# Substitutions in a minibinder against an integron-associated effector binding protein

The target is an integron-associated effector binding protein domain-containing protein from Eubacteriales, or possibly one domain of it. The binder has 63 residues.

Target sequence: MMFVEKNSTEIIVIDREIKVVGLSLQKSGLPISFASLGKLWDIYGETYRGSVKNAETPVVEYAVCLNKTPDYIAGCGVTEIDKVEKDCLSFIIPLGKYIKDTFNAETFEQLTGEVRGKRNVKAWAKKNKVNINGQFTIEVYPREDFEKGNFQMYTLTPVKE

Starting binder sequence: MSNDEANEEFMRRIREAVKESEEAAEELMDEIEEFARSEFSELDAAFLIWLLENVKDAELSDQ

Structure prediction before any mutation:
């Protein structure tokens, strides 16, 4: 039996913009379903990973959950946003305060399954009297850690000031 | 209704709900949740409801 163990929840400050380019679920033509998230990452991995223009080093992969659209973007951090492919979108993660929620798992599949289930970040924010900016949520995957067999990821939920 | 048709209808209803006043949007979102539970598997319905919650979060934070 495998489970994702949450390490910590904390407020952090991101002191720079983080530019993301990635494949959009809605633009992919995939049905809007749970299985399609895995397929989206597979398509990203086969088509874009390693060939995204201006990808940051070391590579960090991001999911951007655009809540109002709604949409899910699977991509990576870039040093500069340039021409964006037809099925891709760009997003700029603004600097500011975020609720960082860290997860560890025994497998990558375990992380992706548990992270998108019910989340208690809203409960944590209510208990700690923190106002969430509900416009987006970020999933962060530091690929260096995954290549070393350390399956840690975290989510970033923006704080409303 | 086919799975593709249900998927398109879910997204259509979300777009409609976003255009409404707060009170009307809540009623539409309750109906959208029930639609998801009735037309999709348990796993897919849970995912779609998660997306619906994201839309709700965005609408509330616009206030």
């Amino acid at each position: 039996m495998m489970f994702v163990e949450k390490n910590s929840t904390e407020i952090i400050v991101i002191d720079r913009e983080i530019k993301v380019v990635g494949l959009s679920l809605q633009k992919s033509g995939l049905p809007i379903s749970f299985a399609s998230l895995g397929k989206l990452w597979d398509i990203y991995g086969e088509t874009y990973r390693g060939s995204v223009k201006n990808a940051e080093t070391p590579v960090v992969e991001y999911a951007v959950c655009l809540n109002k659209t709604p949409d899910y973007i699977a991509g990576c951090g870039v040093t500069e946003i340039d021409k964006v492919e037809k099925d891709c979108l760009s997003f700029i993660i603004p600097l500011g305060k975020y609720i960082k929620d860290t997860f560890n798992a025994e497998t990558f599949e375990q992380l992706t399954g548990e992270v998108r289930g019910k989340r208690n970040v809203k409960a944590w924010a209510k208990k700690n009297k923190v106002n969430i900016n509900g416009q987006f949520t970020i999933e962060v995957y530091p690929r260096e850690d995954f290549e070393k067999g350390n399956f840690q990821m975290y989510t970033l939920t923006p704080v409303k000031e | 209704m086919s799975n593709d048709e249900a998927n398109e209808e879910f997204m259509r209803r979300i777009r409609e709900a976003v255009k409404e006043s707060e009170e009307a949007a809540e009623e539409l979102m309750d109906e959208i949740e029930e639609f998801a539970r009735s037309e999709f598997s348990e796993l897919d319905a849970a995912f779609l409801i998660w997306l619906l919650e994201n839309v709700k979060d965005a609408e509330l934070s616009d206030q």

The target site spans helices (including F34, L37, R116, K118 and K122), strands (C65, Y72) and loops (including I32, S33, N67–P70, I132–Q135 and K160). All structures and binding outcomes are computed, not measured. Each design modifies the parent sequence, the best found so far, which persists unless a replacement is stated.

## Design 1: L51M, E53K, V55F, E59Q

In binder helix 3, L51 and V55 rest on target P70, and V55 forms a backbone hydrogen bond with target N67. E53 pairs with target K122, while E59 grazes target K68. With these substitutions in place, predicted binding falls sharply. No reliable complex emerges. Charge reversal opposite K122 and crowding at P70 are both plausible causes.

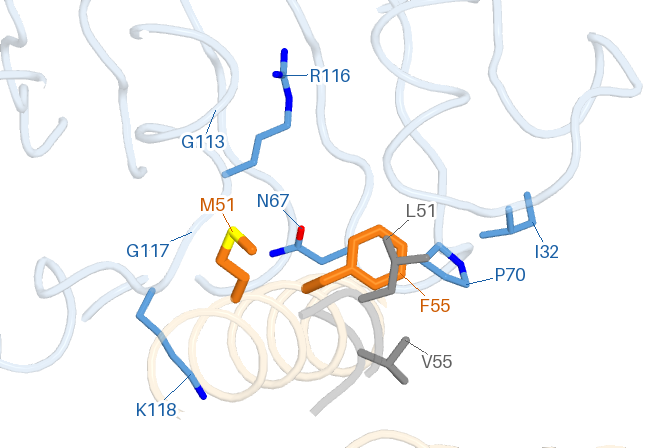
L51M and V55F overlaid on the parent pose near target N67 and P70, with old side chains gray, new ones orange and target residues blue. Throughout, dashed lines are the polar contacts of just the one model drawn; some don't hold up in repeat predictions, and the text doesn't count them.

## Design 2: I14R, D44E, L51M, A58L

Binder I14, in helix 1, brushes target P70 alongside L51, and D44 hydrogen-bonds to the target F34 backbone. A58 nestles against target N67, K68 and Q135, its backbone bonding to G134 and Q135. Our model estimates that the substitutions greatly diminish binding. The pose is uncertain; leucine may overfill position 58, but its effect is not isolated.

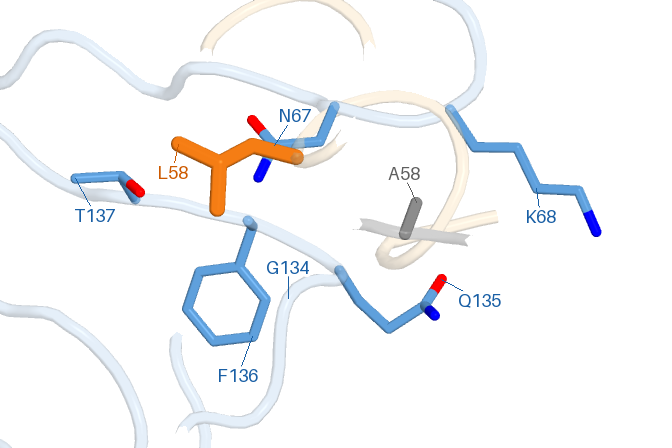
A58L overlaid on the parent pose beside target N67, K68, G134 and Q135.

## Design 3: F47N, N54T, D57T, A58N

Binder F47 covers target I32, S33, F34 and L37. N54 contacts target N67, D57 pairs with target K122, and A58 lies between target loops. The variant is predicted to bind far less avidly than the parent sequence. It has no convincing placement, perhaps because it gives up both an aromatic ring on a nonpolar patch and a complementary charge.

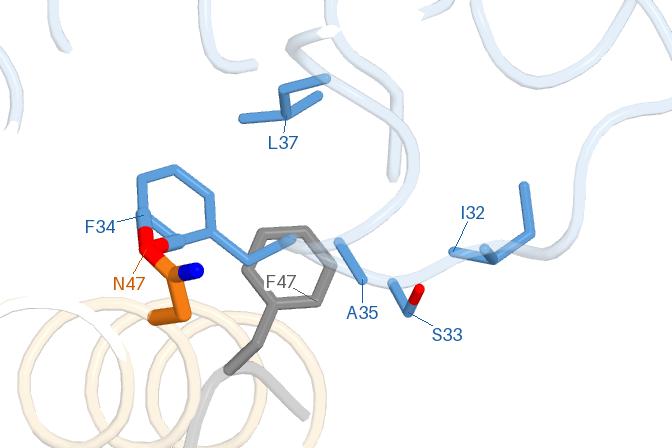
F47N with target I32, S33, F34 and L37.

## Design 4: A58H

Only binder A58 changes, where it meets target N67, K68, G134 and Q135. Once histidine is introduced, the binder is expected to hold the target much more loosely. This substitution alone leaves the docking unresolved. A ring probably cannot fit where the binder backbone approaches closely enough to hydrogen-bond with the target.

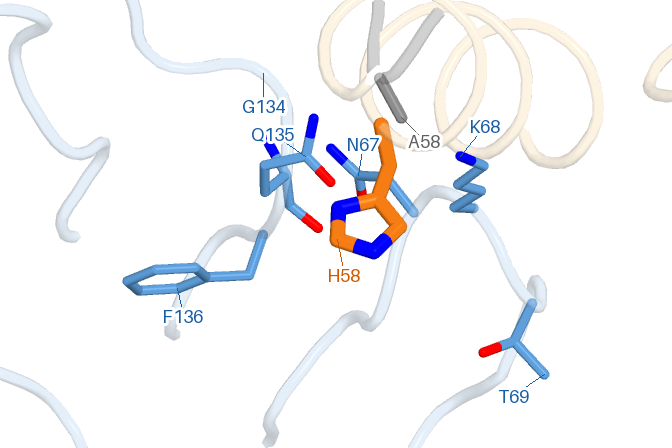
A58H overlaid on the parent pose among target N67, K68, G134 and Q135.

## Design 5: L48E, V55T, D57E, S61Y

Binder L48 and V55 contact target I32 and P70, respectively, and D57 pairs with target K122. S61 lies against target N133 and G134, hydrogen-bonding to G134, Q135 and K160. The substitutions are predicted to render the binder far less potent. No pose is well supported. Polar groups may suit the nonpolar contacts poorly, and tyrosine may crowd the loop.

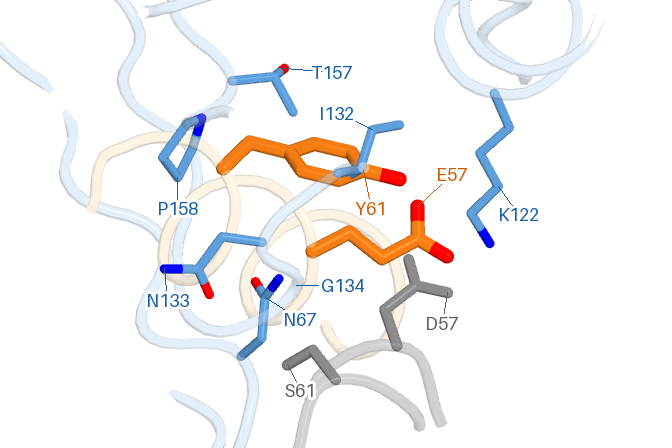
S61Y and D57E overlaid on the parent pose near target K122, N133 and G134.

## Design 6: A58Q

Glutamine replaces the binder methyl group tucked against target N67, K68 and Q135. The prediction flags A58Q as probably much looser than the parent sequence. The complex cannot be placed reliably. Flexible glutamine fares like rigid histidine, suggesting that space is limiting here.

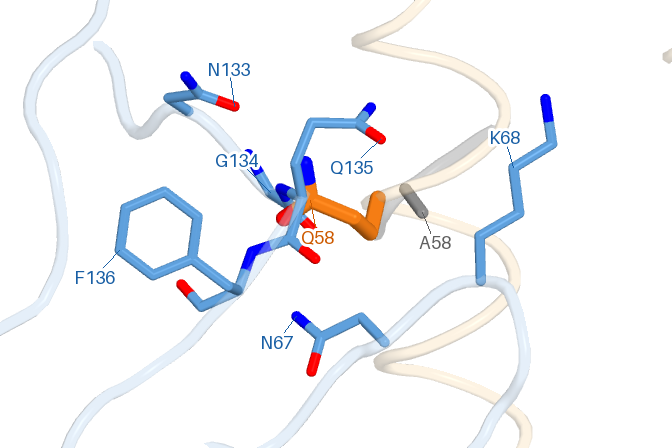
A58Q overlaid on the parent pose beside target N67, K68 and Q135.

## Design 7: D44N, L48Q, E59Q, S61N

Binder D44 bonds to the target F34 backbone, L48 contacts target I32, E59 skims target K68, and S61 engages the target G134 loop. With these amides in place, computed binding drops steeply. The arrangement is indeterminate. Although amides can hydrogen-bond, they preserve neither acidic charge nor leucine's nonpolar surface, and either loss could matter.

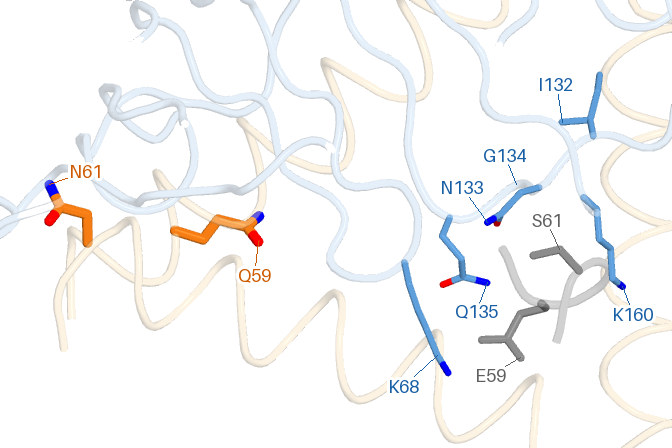
S61N and E59Q overlaid on the parent pose near target K68, G134 and Q135.

## Design 8: L43K

Binder L43, in helix 3, leans on target F34. Our model estimates that L43K boosts binding, and the variant becomes the parent sequence.

K43 only grazes F34. Elsewhere, binder R15 gains a hydrogen bond to the target K68 backbone and binder K56 approaches the like-charged target K122. The L48 contact with target I32 and the V55 backbone bond to target N67 disappear. These mixed changes do not clearly explain the gain, though lysine may suit a partly exposed edge.

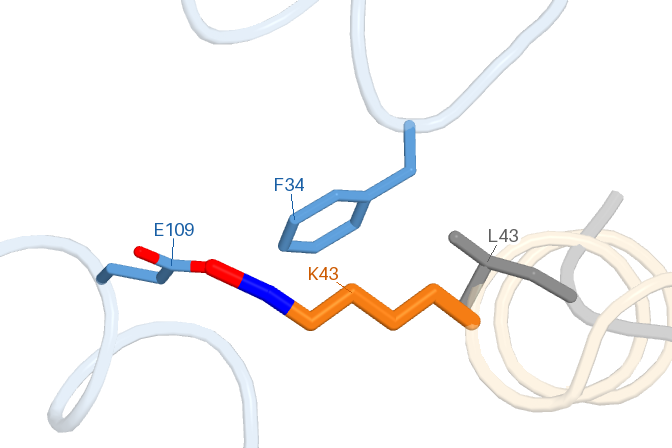
L43K with target F34 and E109.

## Design 9: R15M, I49M, W50Y, N54T

Binder R15 bonds to the target K68 backbone, whereas I49 has no persistent partner. W50 contacts target C65 and R116, and N54 touches target N67 and hydrogen-bonds to K118. The variant is predicted to bind much less avidly than the parent sequence. Its orientation is uncertain. Methionine cannot reproduce arginine's hydrogen bond, and tyrosine offers less surface than tryptophan.

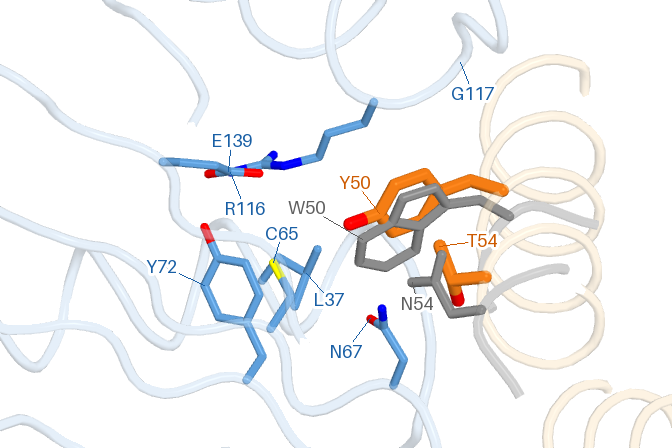
W50Y and N54T near target C65, N67, Y72 and R116.

## Design 10: M11D, F47H, A58N, E59I

Binder M11 rests on target P70, F47 covers the target I32–L37 patch, and A58 and E59 both contact target K68. Once these substitutions are made, the modelled binder holds the target far more loosely. No dependable pose results. Enlarging position 58 may suffice, although aspartate against proline could also contribute.

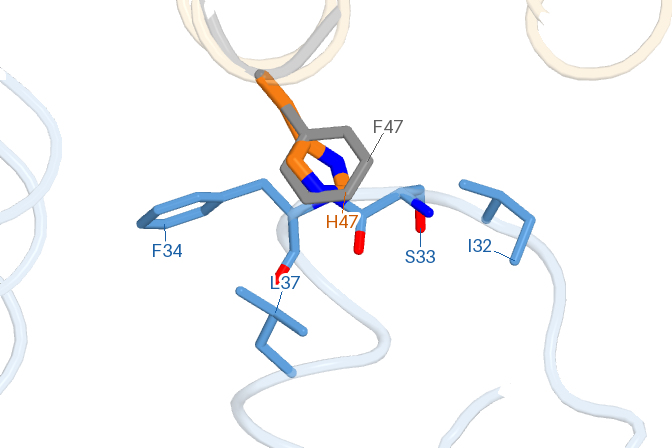
F47H overlaid on the parent pose at target I32, S33, F34 and L37.

## Design 11: E33D, W50L, E59D, D62E

Binder E33, in helix 2, pairs with target R119. W50 contacts target C65 and R116, E59 touches target K68, and D62 pairs with K68 while hydrogen-bonding to Q135. The substitutions are expected to make the binder much less potent. The docking is unresolved despite unchanged charge, possibly reflecting the lost indole ring or the altered reach of the acids.

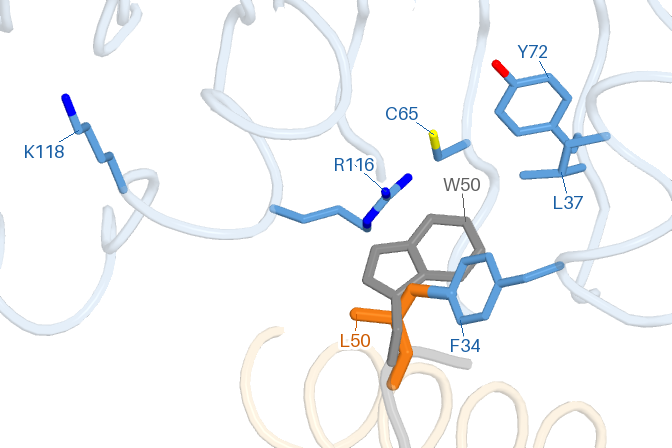
W50L near target C65, Y72 and R116.

## Design 12: D4Q

Binder D4, early in helix 1, brushes target P31 and I32. The model flags D4Q as probably indistinguishable from the parent sequence, which is retained. Q4 has no lasting contact, and binder A58 no longer rests against target Q135. Position 4 appears peripheral.

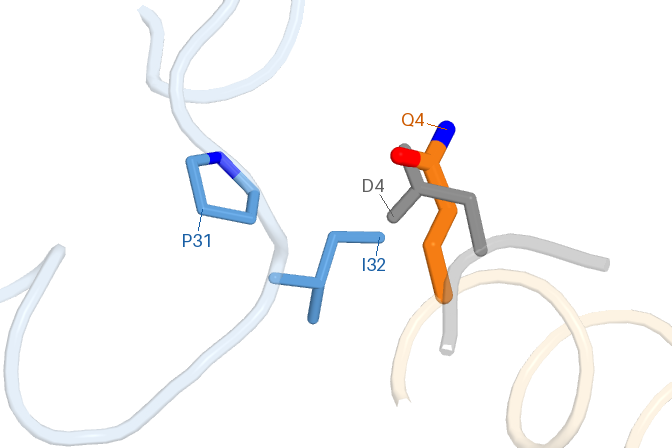
D4Q with target P31 and I32.

## Design 13: S2T

Binder S2 lies in the N-terminal loop without a regular target partner. With S2T in place, predicted binding stays level, and the substitution is not kept. T2 likewise makes no stable contact, so its extra methyl group presumably has nothing to engage.

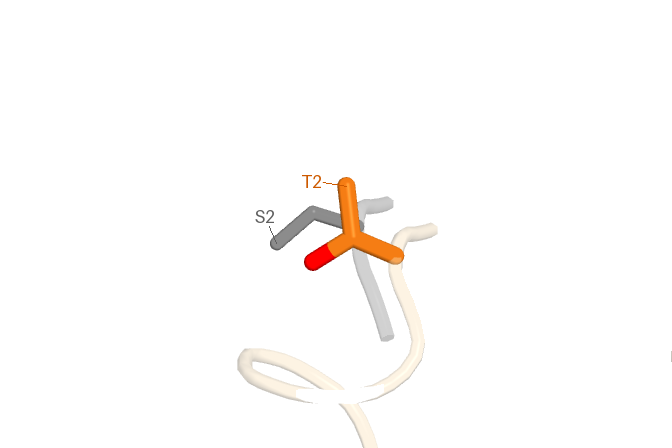
S2T, with no target residue near enough to show.

## Design 14: F47V, L51Y, V55A, A58P

Binder F47 covers the target F34 patch, L51 and V55 rest on target P70, and A58 bonds to target G134 backbone to backbone. Our model estimates that the substitutions severely diminish binding. No credible placement emerges. Valine and alanine reduce nonpolar coverage, while proline lacks a backbone NH and may distort helix 3.

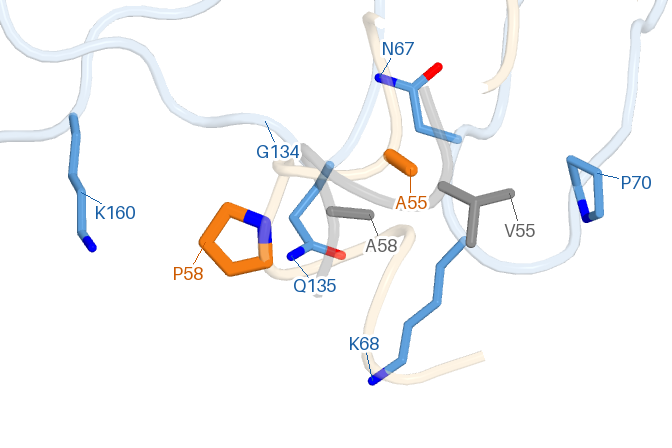
A58P and V55A overlaid on the parent pose near target N67, P70 and G134.

## Design 15: S2T, D4K, N7L, S61D

Binder S2 has no consistent partner, D4 skims target P31 and I32, and N7 now only grazes I32. S61 hydrogen-bonds with target G134 and K160. The variant is predicted to bind far more avidly and becomes the parent sequence.

D61 forms a salt bridge with K160, hydrogen-bonds to target Q135 and lies against G134. L7 settles on I32, which binder N3 also contacts and hydrogen-bonds through the target backbone. Binder V55 regains its backbone bond to target N67. T2 remains free and K4 brushes I32. The added charge pair and nonpolar contact are plausible contributors, but neither is tested alone.

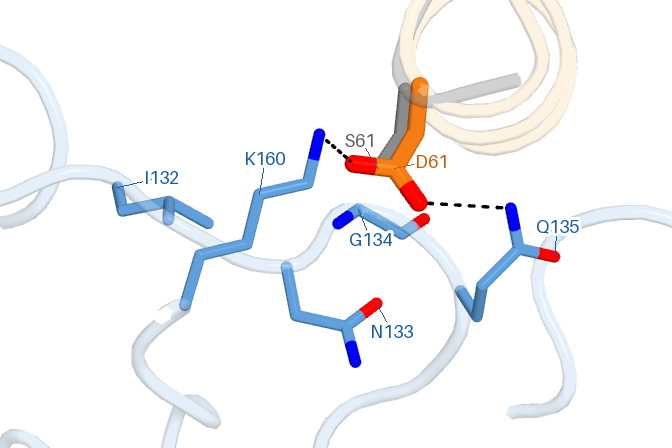
S61D with target G134, Q135 and K160.

## Design 16: R15W, F47H, W50L, V55L

Binder R15 bonds to the target K68 backbone, and F47 covers the target I32–L37 patch. W50 contacts target C65, Y72 and R116, also bonding to the R116 backbone. V55 engages target N67 and P70. Once these substitutions are introduced, the binder is expected to hold the target much more loosely.

H47 keeps the patch contacts and adds hydrogen bonds to the target S33 and F34 backbones. However, W15 disengages, L50 merely brushes target F34 and R116, and L55 shifts to K68. Binder E59 gains a salt bridge with K68, while A58 and D61 lose some loop packing. The new polar contacts apparently fail to offset the losses.

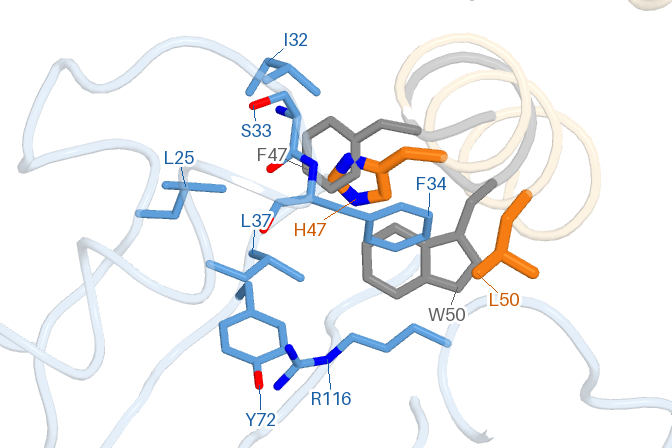
F47H and W50L near target I32, F34, Y72 and R116.

## Design 17: E33L, L51Y, D57E, A58I

Binder E33 and D57 pair with target R119 and K122, respectively. L51 rests on target P70, and A58 sits against target N67, K68 and Q135. The substitutions are predicted to leave the binder far less potent. The pose is unreliable, consistent with crowding at position 58, although leucine also removes a salt bridge.

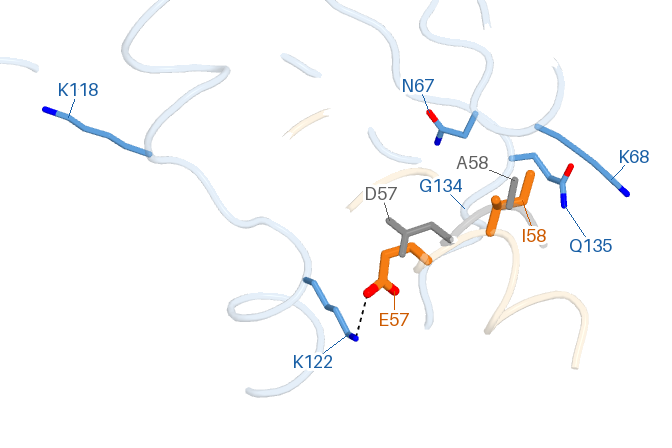
A58I and D57E near target N67, K118, K122 and Q135.

## Design 18: I49T

Binder I49 lies in helix 3 without a sustained target contact. The prediction flags I49T as probably tighter, and the variant becomes the parent sequence. T49 also stays clear of the target, so contacts do not explain the gain. An indirect effect on the binder helix is possible.

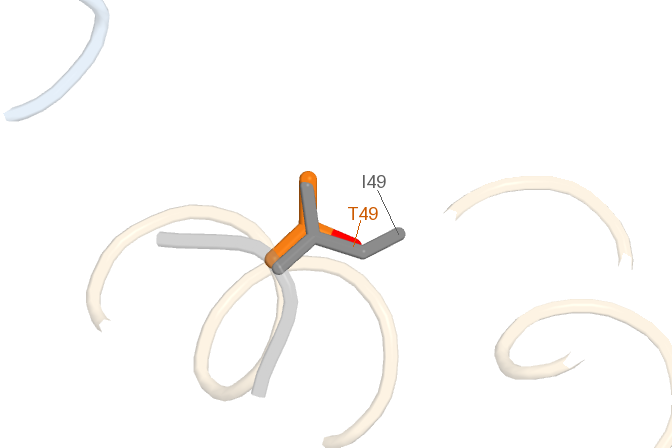
I49T, with no target residue within drawing range.

## Design 19: E59A

Binder E59 leans on target K68. With E59A in place, computed binding stays level, and the parent sequence is retained. A59 makes no regular contact. Binder W50 gains packing with target K118 and D61 with target Q135, while the V55 backbone bond to target N67 and the A58 packing on Q135 lapse. The glutamate seems dispensable.

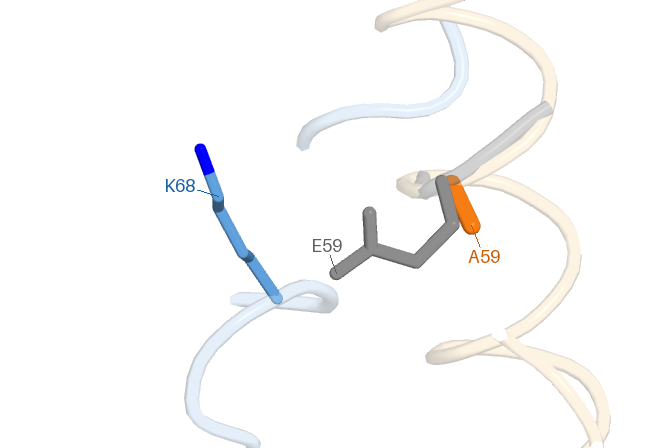
E59A beside target K68.

## The resulting binder

The best sequence is design 18, carrying S2T, D4K, N7L, L43K, I49T and S61D. It is predicted to bind far better than the starting sequence, with a confidently modelled interface.

Final binder sequence: MTNKEALEEFMRRIREAVKESEEAAEELMDEIEEFARSEFSEKDAAFLTWLLENVKDAELDDQ

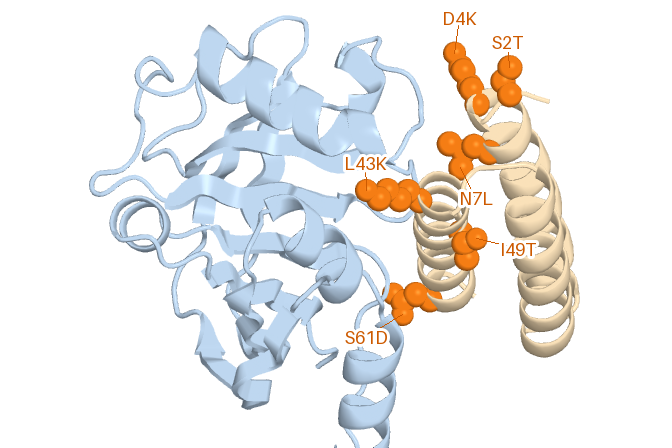
The final complex, with the target pale blue, the binder pale orange and side chains that differ from the start as orange spheres.

## What the predictions favor

Binder helix 3 carries most of the interface. The predictions favor F47 over the target I32–L37 patch, W50 against target C65, Y72 and R116, and aliphatic L51 and V55 on target P70. Helix 1 adds nonpolar L7 on target I32 and M11 on P70, with hydrogen bonds from N3 and R15.

Acidic binder residues complement the target lysines: E53 meets K122, D57 meets K118 and K122, D61 meets K160, and D62 meets K68. Single substitutions favor lysine at binder position 43 and threonine at 49, while positions 2, 4 and 59 tolerate the replacements tested alone.

The clearest preference is for alanine at binder position 58, where histidine or glutamine alone greatly weakens predicted binding. The predictions also discourage shrinking the aromatics at 47 and 50 or removing the paired acids, although that evidence comes only from combined substitutions.